The target is a ribbon-helix-helix domain-containing protein: MCELYVKADPILYESRSRSLRIHGVVTTLRLENQFWDILREIAEVDGMTTNQLIAKLYEEVMDFRGEVVNFASFLRVSCTRYLAQKAGRQVPLRVVGTAV

The starting design was a minibinder of 93 residues: GLYRQFPSRNDALQFLFELTARALGLDSVDELDAEHDVEIDLQTVPGDDGDDDVYLVFRFEGRDTLTINITDPANDEDTVLRYLEEYLRRVAQ

This is the structural model for those sequences.
């Protein structure tokens, strides 16, 4: 078994809930601790708090797609894309929906 | 306790964001969102008498977790604010 995966500290994949405000409406998200750590890192790069980043991402998804579906999954995928890009990997960009 | 003052979980959470901003001496909840990474959650646990206990679970910028039973009659608004202020003084060195 690869030490990178099997010996990872279990706290990393324990889930934690956090409540945040989006346009004054309270929403609760539940993500694994490692994803909260990555979201904090992404937010720090952009000079904002984790809660601000998440609220901004929610708004941008809503603006781009007209709806937010499975936001927790969107956030987890965003974290993996961030890590891949940070590591120098080519991260495919897909434009879904209408360009016009 | 403090939790009984609210008709819903979300109303309680909104108030707890406001209380946290007050404990930090901020002018608004929007300023709280812009200035600090705070984690606020409510956890419900079966209570001794068959009613649920509700705990405030709070972390300031990744530091130690503060947990307060906000259904406990002793933990009114002023008491919870005092606990938040004491915790914040300790972790925001």
């Amino acid at each position: 078994m690869c030490e990178l995966y099997v010996k990872a500290d279990p706290i990393l994949y324990e889930s934690r809930s956090r409540s945040l405000r989006i346009h004054g409406v309270v929403t609760t998200l539940r993500l694994e601790n490692q994803f909260w750590d990555i979201l904090r890192e992404i937010a720090e790069v952009d000079g904002m708090t984790t809660n601000q980043l998440i609220a901004k991402l929610y708004e941008e998804v809503m603006d781009f797609r007209g709806e937010v579906v499975n936001f927790a999954s969107f956030l987890r995928v965003s974290c993996t894309r961030y890590l891949a890009q940070k590591a120098g990997r080519q991260v495919p960009l897909r434009v879904v929906g209408t360009a016009v | 306790g403090l939790y009984r003052q609210f008709p819903s979980r979300n109303d309680a959470l909104q108030f707890l964001f406001e209380l946290t901003a007050r404990a930090l001496g901020l002018d608004s909840v929007d300023e709280l969102d812009a200035e600090h990474d705070v984690e606020i959650d409510l956890q419900t646990v079966p209570g001794d008498d068959g009613d649920d206990d509700v705990y405030l679970v709070f972390r300031f910028e990744g530091r130690d977790t503060l947990t307060i039973n906000i259904t406990d009659p002793a933990n009114d608004e002023d008491t919870v604010l005092r606990y938040l202020e004491e915790y914040l003084r300790r972790v925001a060195q």

The site on the target centred on a strand running from Arg16 to Arg21, with Val26 and Thr28 on a neighbouring strand, and Arg40 and the stretch from Thr49 to Gln52 nearby. The binder laid its first strand alongside the target's Ser19, rested its first helix against Ser19, Leu20, Arg21 and Val26, and brought its second helix up to Arg21 and Thr49. Every structure and every effect on binding described here was computed, and none was measured.

## Mutant 1: position 17

Changing Phe17 to Met, in the binder's first helix, gave a better predicted binder. Like the ring before it, methionine lay against the target's Ser19, Leu20 and Arg21, and its flexible chain may have fitted that surface more comfortably. Elsewhere, binder Asn10 reached target Val26, and binder Asp33 traded its salt bridge with target Arg21 for a hydrogen bond to Asn51. Met17 was carried forward.

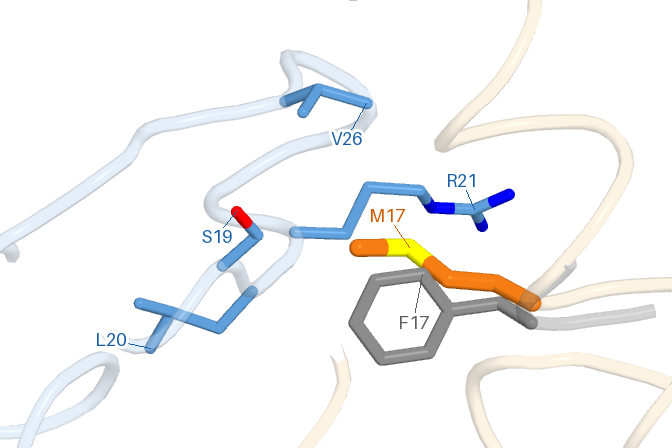
Phe17 to Met beside target Ser19, Leu20, Arg21 and Val26, with the old side chain gray, the new one orange and the target blue. Throughout, dashed lines are the polar contacts of just the one model drawn; a bond that most other predictions lack is treated as absent in the text.

## Mutant 2: position 17

With Met17 to Ile, predicted affinity fell. Isoleucine touched the target's Leu20 but no longer Ser19 or Arg21, and the salt bridge from binder Asp30 to Arg21 disappeared, although binder Glu18 formed one instead. A shorter, branched side chain probably could not span the patch, so methionine stayed.

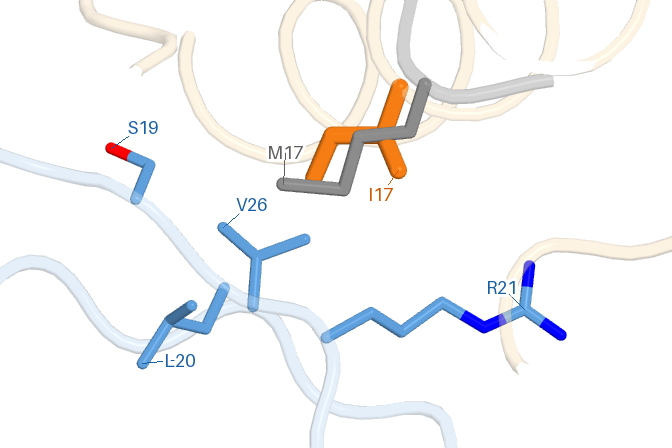
Met17 to Ile, with target Ser19, Leu20, Arg21 and Val26.

## Mutant 3: position 36

His36 to Phe left predicted affinity about the same. Either ring, in this binder loop, only grazed the target's Thr49, which suggests there was little to gain or lose. Histidine was retained.

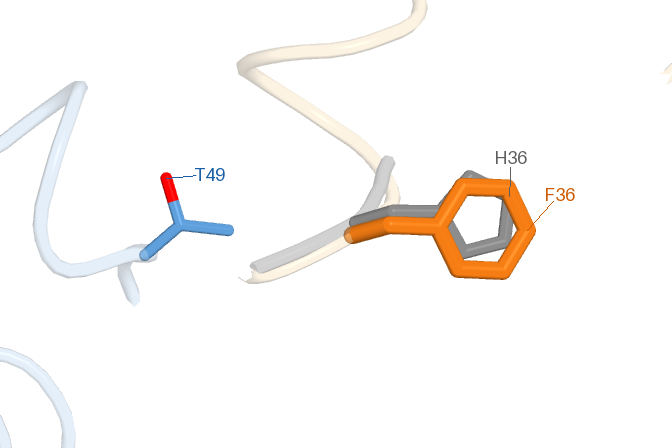
His36 to Phe near target Thr49.

## Mutant 4: positions 14 and 37

Gln14 to Tyr together with Asp37 to Met made a far poorer predicted binder, with no reliable pose. Binder Gln14, in the first helix, had only brushed the target, whereas Asp37, in the loop, had formed salt bridges with target Arg18 and Arg40 and a hydrogen bond to Thr50. Losing that charge is a plausible cause, but the replacements were not separated. Neither was kept.

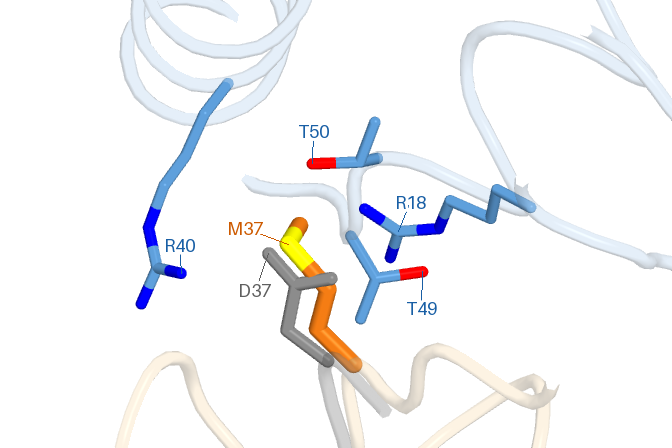
Asp37 to Met, laid onto the earlier pose, with target Arg18, Arg40, Thr49 and Thr50.

## Mutant 5: position 40

The modelled interface deteriorated sharply with Ile40 to Asp, in the binder's first strand. Aspartate preserved the backbone pairing with target Ser19, and even added a hydrogen bond to it and a salt bridge to Arg21. However, binder Asp30 lost Arg21, and binder Leu13 came away from Ser19. The new charge may have competed for the arginine while sitting where a nonpolar side chain fitted better. The mutant was dropped.

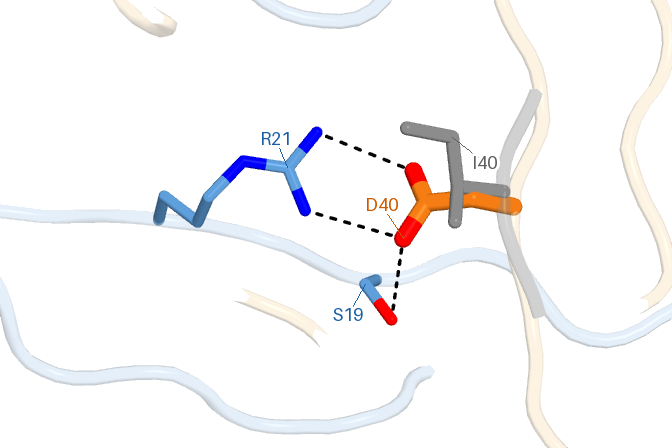
Ile40 to Asp, with target Ser19 and Arg21.

## Mutant 6: positions 13 and 17

Pairing Leu13 to Met with Met17 to Phe lowered predicted affinity greatly. Both first-helix positions kept their target partners, Ser19 and Val26 for position 13, and Ser19, Leu20 and Arg21 for position 17. Binder Asn10 and Asp33 reverted to their starting contacts. Phenylalanine had already compared poorly with methionine, and the larger drop here hints that Met13 added a cost, though it was never tried alone. Both were discarded.

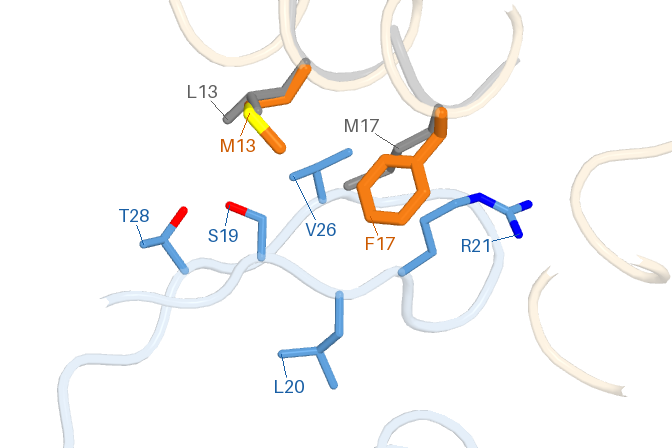
Leu13 to Met and Met17 to Phe, with target Ser19, Leu20, Arg21, Val26 and Thr28.

## Mutant 7: position 40

Ile40 to Met was computed to be favorable. The binder's backbone bond to target Ser19 was unchanged and no new contact appeared, so the contacts do not explain the gain. Taken with the aspartate result, it suggests a preference for an uncharged, flexible side chain. This became the best design so far.

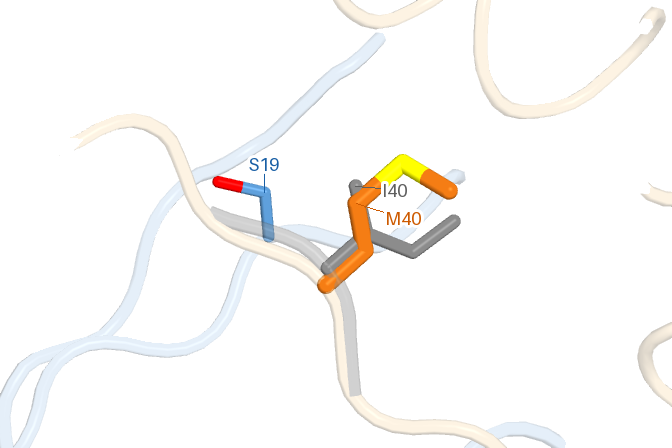
Ile40 to Met beside target Ser19.

## Mutant 8: positions 74 and 91

Predicted affinity hardly moved with Ala74 to Arg and Val91 to Leu. These binder positions, in a loop and the third helix, had no lasting contact with the target before or after. Neither replacement was adopted.

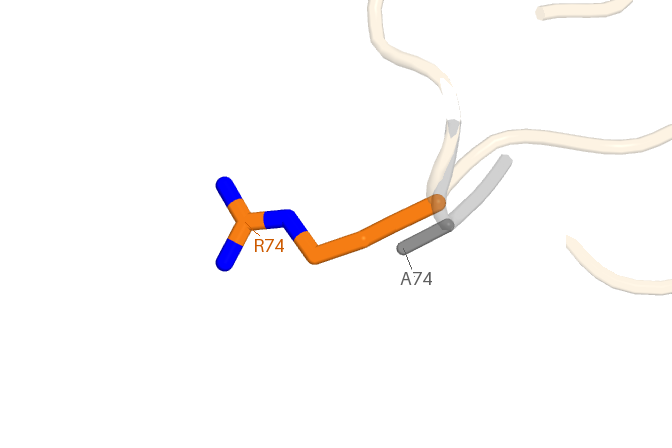
Ala74 to Arg, with no target residue close enough to be drawn.

## Mutant 9: position 14

Gln14 to Phe produced a poorer predicted binder. Glutamine had skimmed the target's Arg21, Gly24 and Val26, while the ring pressed against Arg21. Binder Met17 lost its contact with that arginine, and binder Val38 lost a backbone hydrogen bond to target Arg18, although binder Glu39 gained a salt bridge there. The bulky ring may have displaced a more useful neighbour. Glutamine remained.

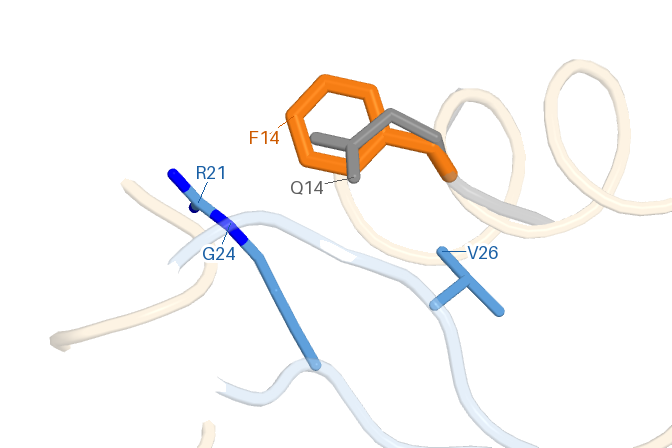
Gln14 to Phe, with target Arg21, Gly24 and Val26.

## Mutant 10: position 36

His36 to Tyr was computed to be roughly neutral. Like the other rings at this binder position, tyrosine scarcely reached the target's Thr49. A salt bridge appeared between binder Glu61 and target Arg40 without evident benefit, and the best design so far was unchanged.

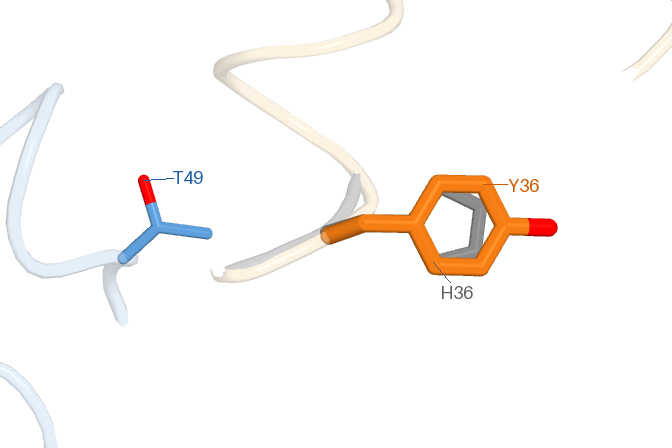
His36 to Tyr near target Thr49.

## Mutant 11: position 33

After Asp33 to Lys, in the binder's second helix, predicted affinity was far lower and the binder could not be placed with confidence. Aspartate had packed against and hydrogen-bonded to target Asn51, with a backbone hydrogen bond to Thr49. Lysine removed the carboxylate and put a positive charge near target Arg21, both plausibly harmful. Aspartate stayed.

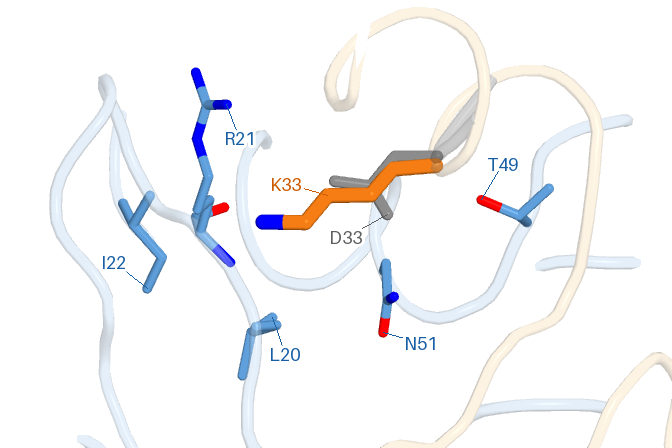
Asp33 to Lys, laid onto the earlier pose, with target Leu20, Arg21, Ile22, Thr49 and Asn51.

## Mutant 12: positions 34 and 36

Ala34 to Gly combined with His36 to Ala was computed to be strongly unfavorable, leaving the pose uncertain. Both binder residues had lightly touched target Thr49, and Ala34 also Gln52, so lost contacts explain little. Glycine may have loosened the second helix, or the loop may need a large residue at position 36. The pair was set aside.

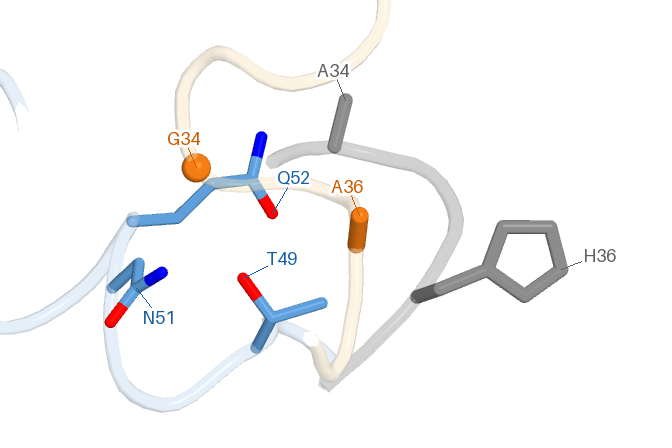
Ala34 to Gly and His36 to Ala, laid onto the earlier pose, with target Thr49, Asn51 and Gln52.

## Mutant 13: position 35

Glu35 to Trp, also in the binder's second helix, made the modelled interface deteriorate severely, and no dependable pose emerged. Glutamate had only grazed the target's Thr49, so its contacts do not account for this. Exchanging an acid for a large ring may have disturbed the helix or weakened attraction to the arginine-rich site. Glutamate was kept.

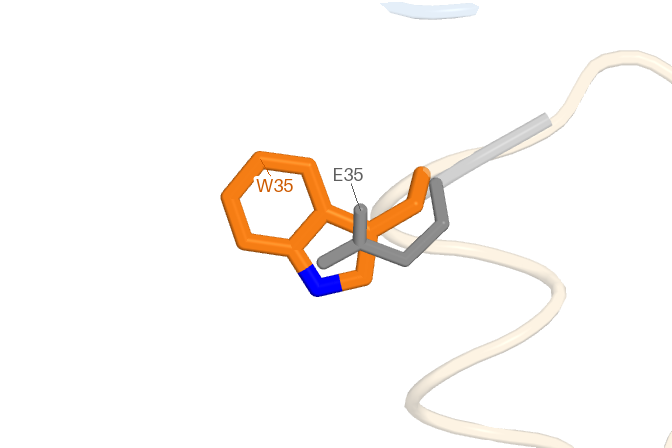
Glu35 to Trp, laid onto the earlier pose, with no target residue close enough to be drawn.

## Mutant 14: positions 29 and 39

With Val29 to Leu and Glu39 to Asp, predicted affinity rose. In the binder's second helix, Leu29 still packed against target Arg21 and added a backbone hydrogen bond to it. On the binder's first strand, Asp39 formed salt bridges with target Arg16 and Arg18, where glutamate had bridged only to Arg16. Binder Asp33 switched from target Asn51 back to Arg21, and binder Asp37 lost its bond to Thr50. Closer engagement of the arginines may explain the gain, but neither replacement can be credited alone. Both were carried forward.

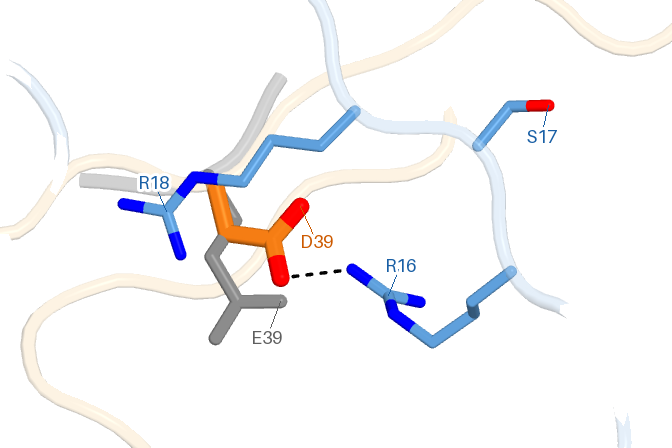
Glu39 to Asp, with target Arg16, Ser17 and Arg18.

## Mutant 15: position 33

Asp33 to Ser gave a much poorer predicted binder, without a trustworthy pose. The binder's aspartate had now been forming a salt bridge with target Arg21, alongside its backbone bond to Thr49. Serine adds neither bulk nor positive charge, so losing the carboxylate seems to have been damaging in itself. The mutant was not kept.

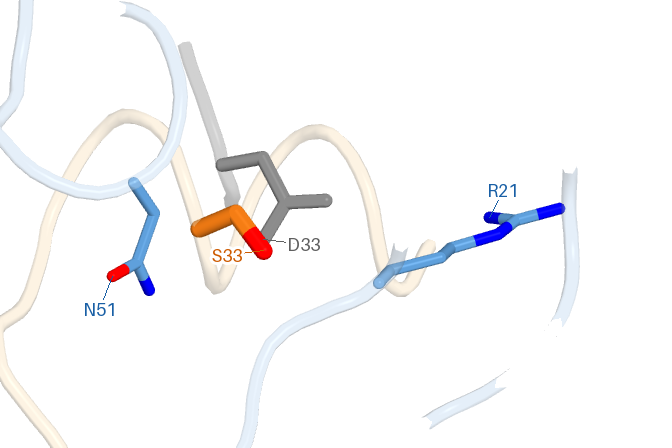
Asp33 to Ser, laid onto the earlier pose, with target Arg21 and Asn51.

## Mutant 16: positions 34 and 41

Predicted affinity fell steeply with Ala34 to Ile and Asp41 to Arg. The binder shifted, and Ile34, in place of alanine's light contacts, packed against the target's Arg18, Leu20, Trp36 and Thr50. On the binder's strand, Asp41 had touched target Ser17 and hydrogen-bonded to Ser19, whereas arginine found no steady partner. Binder Leu13 lost target Ser19, and binder Met17 lost Arg21. Either added bulk or reversed charge could have moved the pose, and both replacements were dropped.

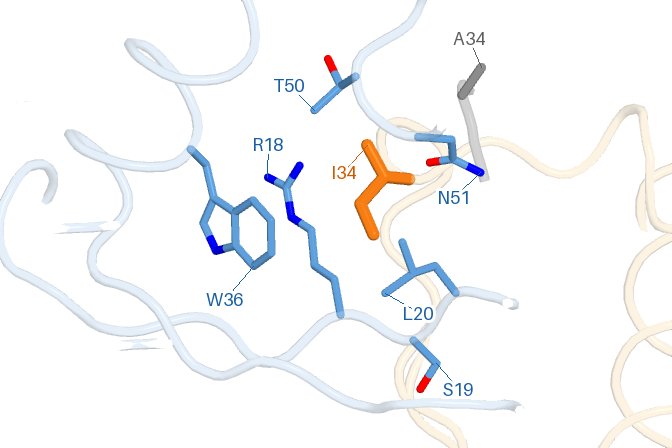
Ala34 to Ile, with the old binder laid onto the new pose, among target Arg18, Ser19, Leu20, Trp36, Thr50 and Asn51.

## Mutant 17: position 33

Asp33 to Arg was computed to be highly unfavorable, and the binder had no well-defined placement. Arginine could not reproduce the salt bridge to target Arg21 and would be expected to repel it. As with lysine and serine, the simplest reading is that this position needed its carboxylate. Aspartate was retained.

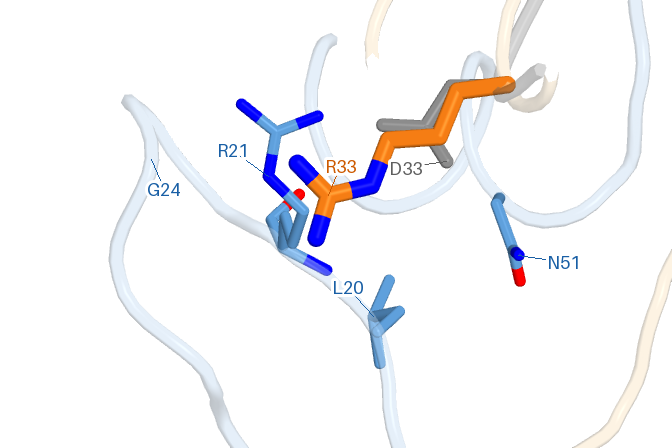
Asp33 to Arg, laid onto the earlier pose, with target Leu20, Arg21, Gly24 and Asn51.

## What the predictions favor

The best design overall was mutant 14, carrying Phe17 to Met, Val29 to Leu, Glu39 to Asp and Ile40 to Met. It was a far better predicted binder than the start, with a confidently modelled interface.

Its sequence was: GLYRQFPSRNDALQFLMELTARALGLDSLDELDAEHDVDMDLQTVPGDDGDDDVYLVFRFEGRDTLTINITDPANDEDTVLRYLEEYLRRVAQ

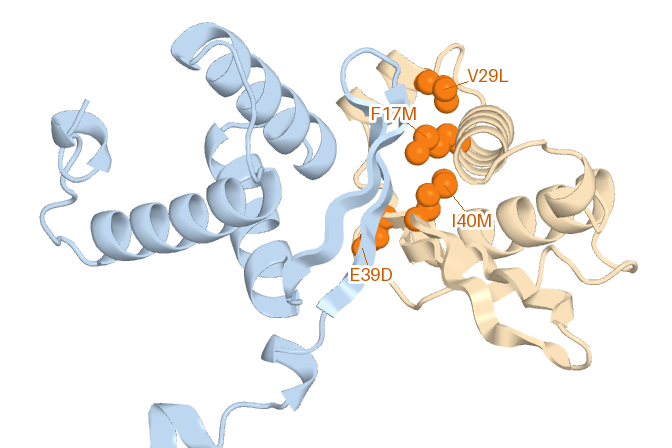
The final complex, with the target pale blue, the binder pale orange and side chains that differ from the start as orange spheres.

Against this target, the predictions favor well-placed acids around a nonpolar centre. Binder Asp30 and Asp33 met target Arg21, Asp37 met Arg18 and Arg40, and Asp39 met Arg16 and Arg18. The evidence was strongest for Asp33, where every replacement lost the pose. In the centre, binder Leu13 and Met17 covered the target surface from Ser19 to Val26, Leu29 lay against Arg21, and Met40 paired through its backbone with Ser19. Methionine was the preferred side chain of those tried at binder positions 17 and 40.

The predictions argue against an acid at binder position 40, a short branched side chain at 17, an aromatic ring at 14 and tryptophan at 35. Ala34, Asp37 and Asp41 are best left alone, though they were changed only in paired replacements. Other rings at position 36, and the distant replacements at 74 and 91, made little predicted difference.